Q: The target is a TusA family sulfurtransferase from Devosiaceae: MPLRWPAPAPPAPASASPTIPTPASASIGCWCLTTDPQTLDCRGLKCPLPVLKLEKRLDETASGAQFVVLATDPMARIDIPLHCRQHGHACTVSEADGVLRFAIVHA

The starting design is a 94-residue minibinder: GKEEILELLRVLKEKGVEGVREEFKNLEVEFYVDPDKGTRILIIILPYHDYVVIRLDKNGRWKGFLRFRDNMWIVRASSVDEAVDKLLEVVRNQ

Predicted complex (target, then binder):
């Protein structure tokens, strides 16, 4: 199957994905560890798009930054941890309902 | 394998995207140009989910991405020719 990028938009995902925002982003307290880290929603995107978007986000952030990447292409389970391992970033993988979730800490 | 990727990269350098499409008709080749931001990205899908990507970021910098033999490499460059040369060097050392 050919890899398709959205034709009229930039390579970033267009939006309109069914995104489940976490309620923690609306927290009132001082629970910074529970504040939603910046989420990179790559659901519906085929590899290599998710790792390319992650690489761009990491290139734009500083050491210590925390991200969540969401993806549905099974190959993301290989590409994203590989990229993180090669660059020293922490990466924890979980999966629910067909969605892969990568919790990443910029090295 | 390695020899095929080397030839692909040489054709890309010498004949551009159209040369690759003509000589590697079995490969998926996507070329995307965002006129509003100047971002250009070439994605070439290889067997077994391997790939070559050349991307011009909005800051004017070029990057090359190679996935091959369960590894991934990123090269930084100031031109598309340099990006391809660096990817050629990576493949040769594999």
């Amino acid at each position: 199957m050919p890899l398709r990028w959205p034709a009229p938009a930039p390579p970033a995902p267009a939006s309109a994905s069914p995104t489940i925002p976490t309620p923690a982003s609306a927290s009132i307290g001082c629970w910074c560890l529970t504040t939603d880290p910046q989420t990179l929603d790559c659901r519906g995107l085929k590899c290599p798009l998710p790792v390319l978007k992650l690489e761009k986000r990491l290139d734009e952030t500083a050491s210590g930054a925390q991200f969540v990447v969401l993806a549905t292409d099974p190959m993301a389970r290989i590409d994203i941890p590989l990229h993180c391992r090669q660059h020293g970033h922490a990466c924890t993988v979980s999966e629910a309902d067909g969605v892969l979730r990568f919790a990443i800490v910029h090295a | 394998g390695k020899e095929e990727i080397l030839e692909l990269l040489r054709v890309l350098k010498e004949k551009g995207v159209e040369g690759v499409r003509e000589e590697f008709k079995n490969l998926e080749v996507e070329f995307y140009v965002d006129p509003d931001k100047g971002t250009r990205i070439l994605i070439i899908i290889l067997p077994y989910h391997d790939y070559v990507v050349i991307r011009l970021d909005k800051n004017g910098r070029w990057k090359g991405f190679l996935r091959f033999r369960d590894n991934m490499w990123i090269v930084r460059a100031s031109s598309v020719d340099e990006a391809v040369d660096k990817l050629l060097e990576v493949v040769r050392n594999q």

How does it sit on the target?

A: All structures and binding outcomes here come from computational prediction rather than measurement. The binder lays its sheet across the target's helices. Binder Ile43, Tyr51, Val53 and Phe65 cover a hydrophobic patch formed by target Pro48, Leu49 and Leu52. Alongside, binder Arg55, Lys63, Arg67 and Arg76 form salt bridges with the target's acidic Glu55, Asp59 and Asp79. This design is the first reference, meaning the best so far, on which each variant is built and against which it is judged.

Q: What does Tyr32→Phe do in the binder's first strand?

A: It is predicted to be neutral, so the reference stays. Tyrosine rests against target Pro11, while phenylalanine, lacking the hydroxyl, finds no lasting partner. That contact seems to matter little.

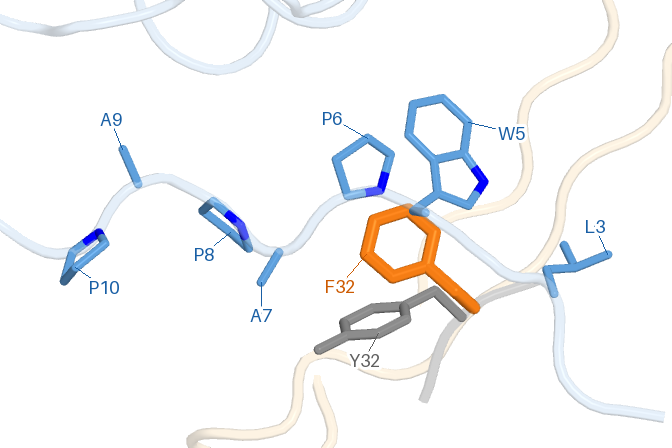
Tyr32→Phe near target Leu3 and Trp5 through Pro10, with the old side chain gray, the new one orange and target residues blue. These views use one predicted model apiece and draw its polar contacts as dashes; only those that persist from model to model count as bonds in the text.

Q: And Ile45→Tyr, in the second strand?

A: This variant ranks higher and becomes the reference. Isoleucine only grazes target Pro48, whereas tyrosine lies against both Pro48 and Lys46. The longer aromatic side chain probably covers this target loop better, although binder Tyr32 leaves target Pro11.

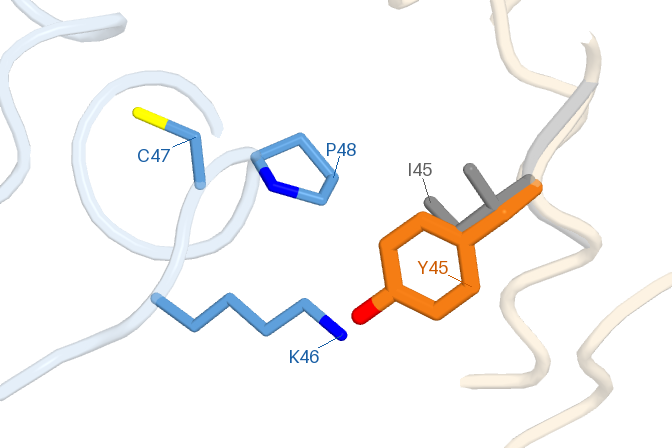
Ile45→Tyr beside target Lys46, Cys47 and Pro48, with the old binder overlaid on the new pose.

Q: What about Glu28→Ala, in a loop?

A: It ranks about level and is not kept. A salt bridge to target Lys46 disappears, while others form elsewhere, including binder Asp34 with target Lys53, and may compensate.

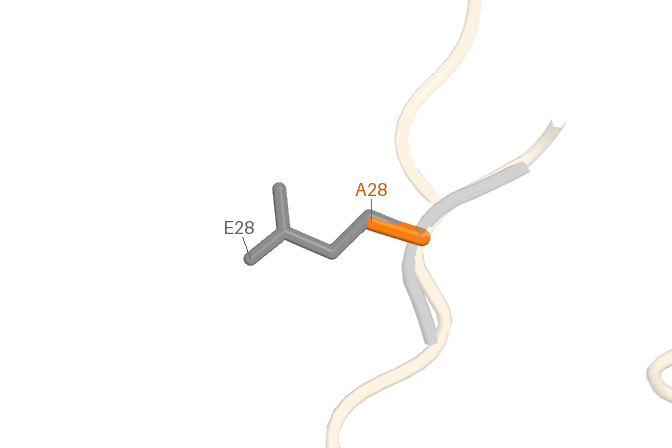
Glu28→Ala, with the old binder overlaid on the new pose and no target residue close enough to draw.

Q: How does the loop edit Asp70→Tyr fare?

A: The predicted effect is neutral, leaving the reference unchanged. Aspartate skims target Leu82 and Arg85, and tyrosine skims only Leu82, so the ring apparently finds little to cover.

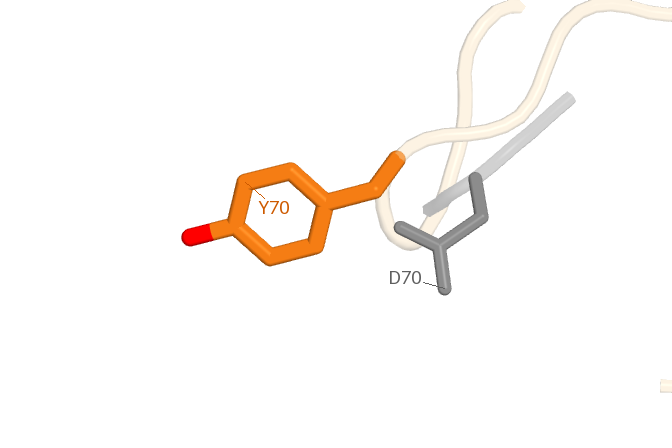
Asp70→Tyr, with no target residue within drawing range.

Q: And Tyr51→Trp, in the third strand?

A: It is predicted to improve binding and is carried forward. Tryptophan keeps tyrosine's contact with target Pro48 and also reaches target Val51, suggesting that its double ring fills out the hydrophobic patch. Binder Arg40 also gains contact with target Pro6 and a hydrogen bond to the backbone of target Ala7.

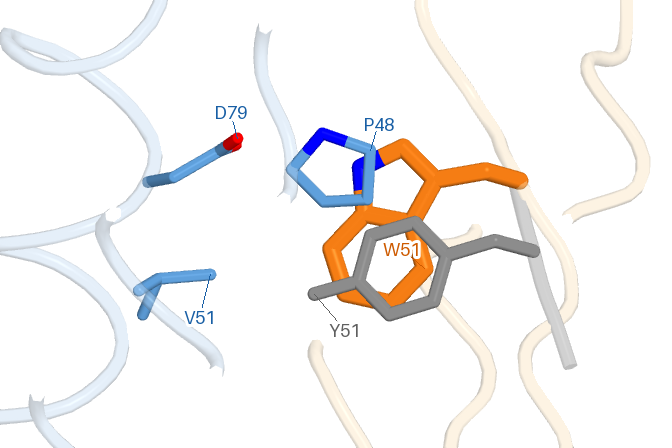
Tyr51→Trp with target Pro48, Val51 and Asp79.

Q: What happens with Ile43→Leu + Arg55→Gly, in the second and third strands?

A: The variant ranks far lower and is dropped. Leucine holds target Pro48 but loses Leu49. Glycine, having no side chain, gives up arginine's salt bridge to target Glu55 and its hydrogen bond to the backbone of target Leu52. Glycine also tends to destabilize strands, but the two edits' shares cannot be separated.

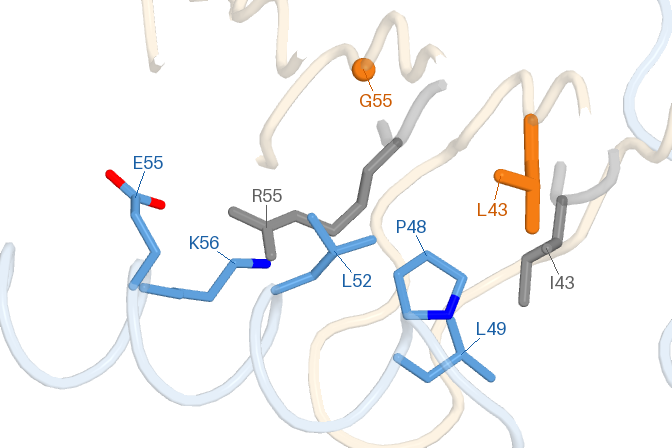
Ile43→Leu + Arg55→Gly with target Pro48, Leu49, Leu52, Glu55 and Lys56.

Q: And Leu56→Phe + Arg76→Met, in the third and fifth strands?

A: The calculation strongly disfavors the pair, so the reference stands. Leucine's contact with target Pro8 and arginine's salt bridge to target Asp59 both vanish, neither replacement settles against the target, and the binder shifts. Added bulk, lost charge or both could be responsible.

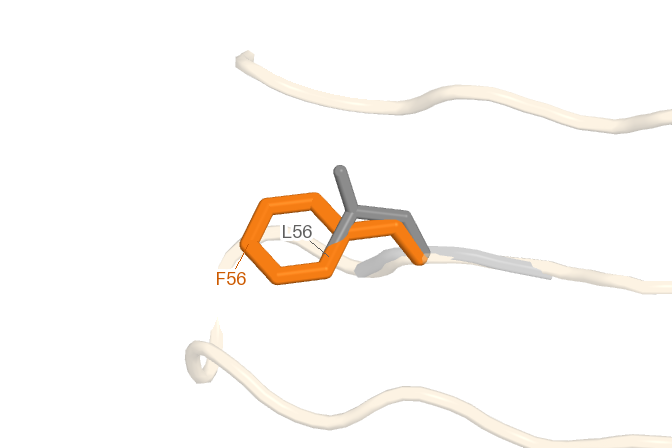
Leu56→Phe, with the old binder overlaid on the new pose and no target residue near enough to show.

Q: What does Arg55→Lys do alone?

A: It is predicted to impair binding and is set aside. Lysine retains the charge but only brushes target Leu52, Glu55 and Lys56, without the salt bridge or backbone hydrogen bond. Arginine's longer reach and forked guanidinium group probably let it make both at once.

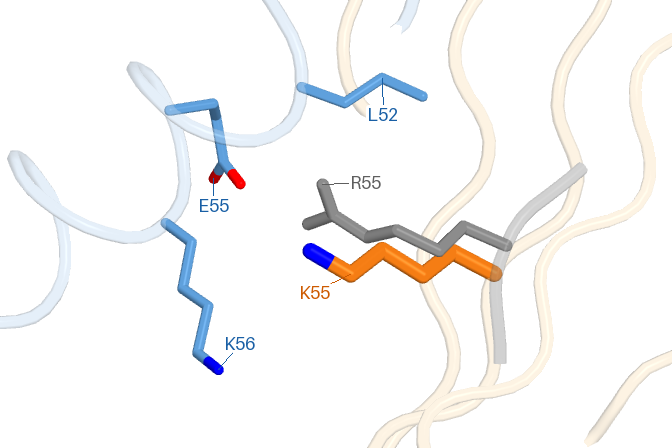
Arg55→Lys with target Leu52, Glu55 and Lys56.

Q: How about Arg55→Tyr + Trp62→Tyr, the latter in the fourth strand?

A: The predicted effect is strongly negative, and neither edit is kept. Binder Tyr55 leans on target Lys56 but replaces neither of arginine's polar bonds, while the smaller ring at binder position 62 loses target Trp5. Either loss may contribute.

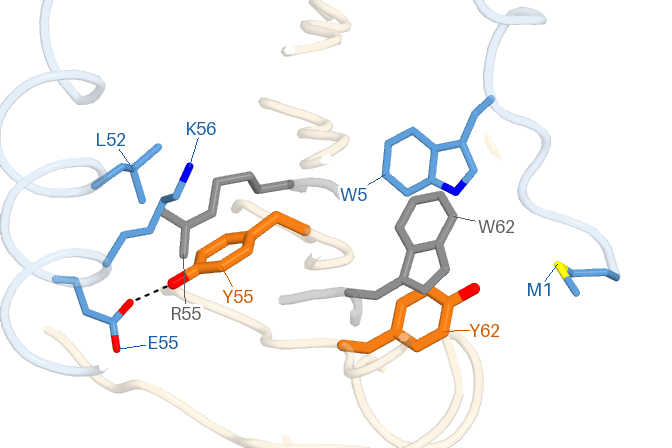
Arg55→Tyr + Trp62→Tyr with target Met1, Trp5, Leu52, Glu55 and Lys56.

Q: And Tyr45→Gln + Trp51→Met?

A: This variant ranks far below the reference, which stays. Glutamine loses tyrosine's hold on target Lys46 and Pro48. Methionine touches target Cys47 and Pro48 but no longer Val51, and the binder moves. Together, these flexible side chains seem a poor substitute for two broad rings around the proline.

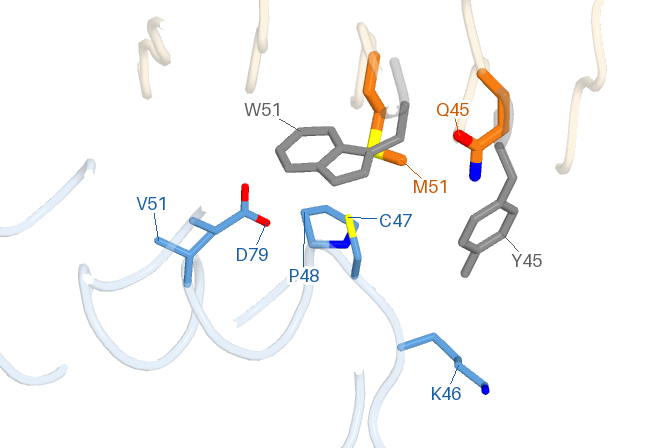
Tyr45→Gln + Trp51→Met with target Lys46, Cys47, Pro48, Val51 and Asp79.

Q: What about Lys37→Asp + Ile41→Tyr, in a loop and the second strand?

A: The pair is predicted to be beneficial and gives the new reference. Lysine has no stable partner, whereas aspartate forms a salt bridge with target Lys56. Isoleucine hardly reaches target Leu49 and Leu52, whereas tyrosine presses on both and makes a hydrogen bond, involving backbone, with target Trp5. Binder Asp36 also pairs with target Lys53. Better charge matching and fuller packing are both plausible, and neither edit can take sole credit.

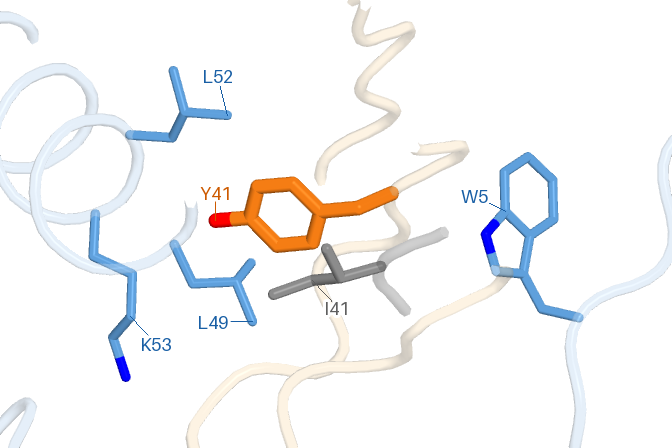
Ile41→Tyr with target Trp5, Leu49, Leu52 and Lys53.

Q: What does Val17→Leu do in the second helix?

A: The ranking hardly moves, so valine stays. Despite its extra carbon, leucine makes only the same glancing contact with target Leu3.

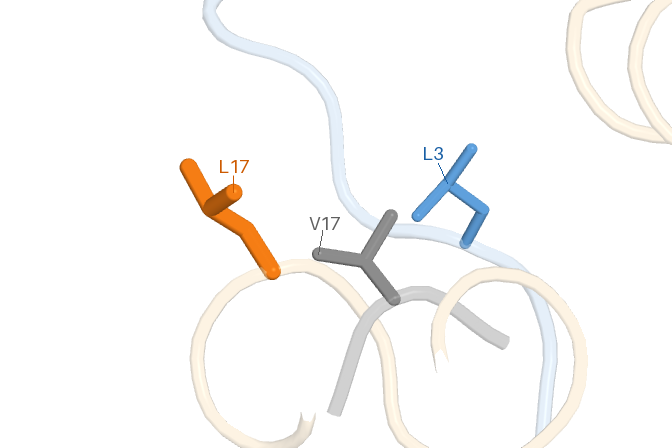
Val17→Leu near target Leu3.

Q: And Phe31→Leu + Arg55→His, the former in the first strand?

A: The pair is predicted to be deleterious and is not adopted. Binder position 31 trades target Leu3 and Trp5 for Pro6, and the pose changes. Histidine, shorter and mostly uncharged, loses arginine's contacts with target Leu52, Glu55 and Lys56. That loss fits the lysine result, though it is not isolated here.

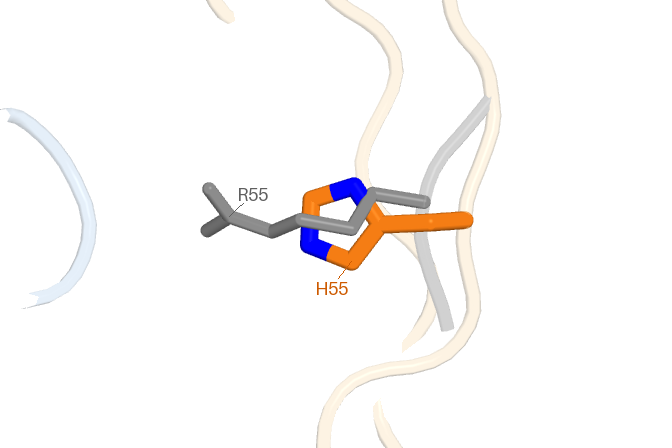
Arg55→His, with the old binder overlaid on the new pose and no target residue within drawing range.

Q: How does Ile74→Val fare in the fifth strand?

A: It ranks about the same, and the reference holds. The shorter valine draws back from target Glu55, while binder Met72 regains contact with target Leu82, perhaps offsetting the loss.

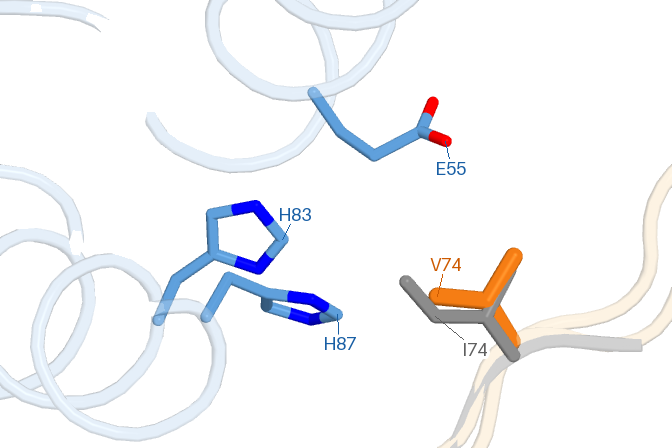
Ile74→Val with target Glu55, His83 and His87.

Q: What about Phe31→Glu?

A: It is predicted to be neutral and is not kept. Phenylalanine lies against target Leu3 and Trp5, while glutamate merely grazes Trp5. The contacts do not explain this tolerance, but it suggests that histidine was the costlier half of Phe31→Leu + Arg55→His.

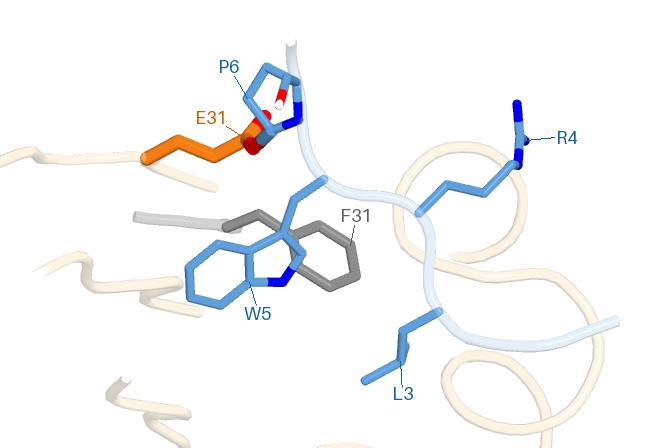
Phe31→Glu with target Leu3, Arg4, Trp5 and Pro6.

Q: And Arg40→Met, in the second strand?

A: The calculation has no clear preference, so arginine remains. The side chain's contact moves from target Trp5 to Pro6, and binder Val80 picks up Trp5. The target's N-terminal stretch appears to accept several packing arrangements.

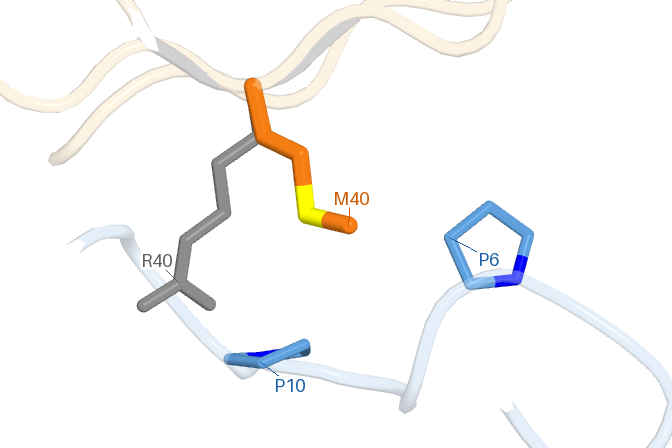
Arg40→Met near target Pro6 and Pro10, with the old binder overlaid on the new pose.

Q: What does Glu28→Lys do?

A: It ranks level with the reference and is not carried forward. Reversing the charge removes the salt bridge to target Lys46, and binder Tyr45 also loses touch with that lysine. As with alanine here, the bridge looks dispensable.

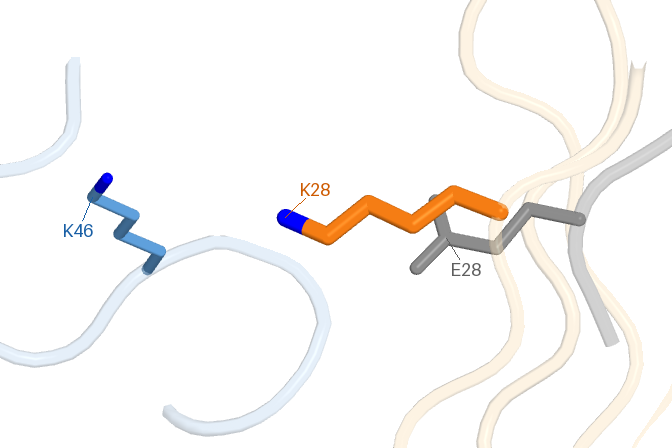
Glu28→Lys near target Lys46.

Q: Which design is best overall?

A: The one carrying Lys37→Asp + Ile41→Tyr + Ile45→Tyr + Tyr51→Trp, which ranks far above the start and has a confidently predicted interface: GKEEILELLRVLKEKGVEGVREEFKNLEVEFYVDPDDGTRYLIIYLPYHDWVVIRLDKNGRWKGFLRFRDNMWIVRASSVDEAVDKLLEVVRNQ

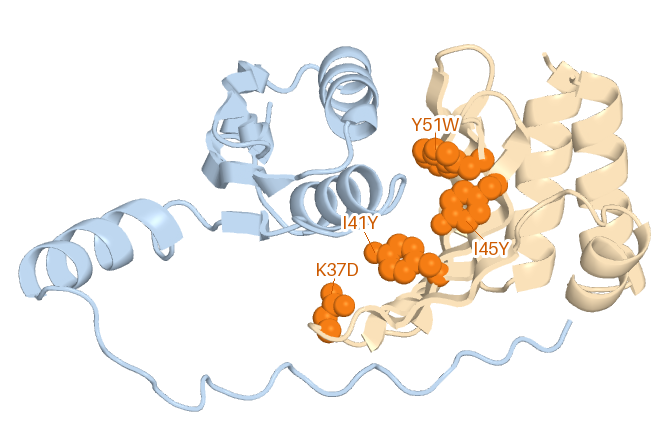
The final complex, with the target pale blue, the binder pale orange and side chains that differ from the start as orange spheres.

Q: What does this target want from a binder?

A: The predictions favor a sheet that covers target Pro48, Leu49, Val51 and Leu52 with broad aromatic side chains. Binder Tyr45 and Trp51 each help as single edits, with Ile43, Val53 and Phe65 completing the hydrophobic surface. Binder Tyr41 on that patch and the acidic Asp37, facing target Lys56, are favored as a pair.

Beside the patch, they favor arginine at binder position 55, where it engages both target Glu55 and the backbone of target Leu52. Basic side chains at binder positions 63, 67 and 76 meet the target's acids, and binder Trp62 rests on target Leu3 and Trp5, though none of these is tested alone.

The predictions argue against replacing binder Arg55, even with lysine, against exchanging the rings at 45 and 51 together for flexible chains, and against Leu56→Phe + Arg76→Met. The single edits tried at binder positions 17, 28, 31, 32, 40, 70 and 74 change little, so a modelled contact is not always one the design depends on.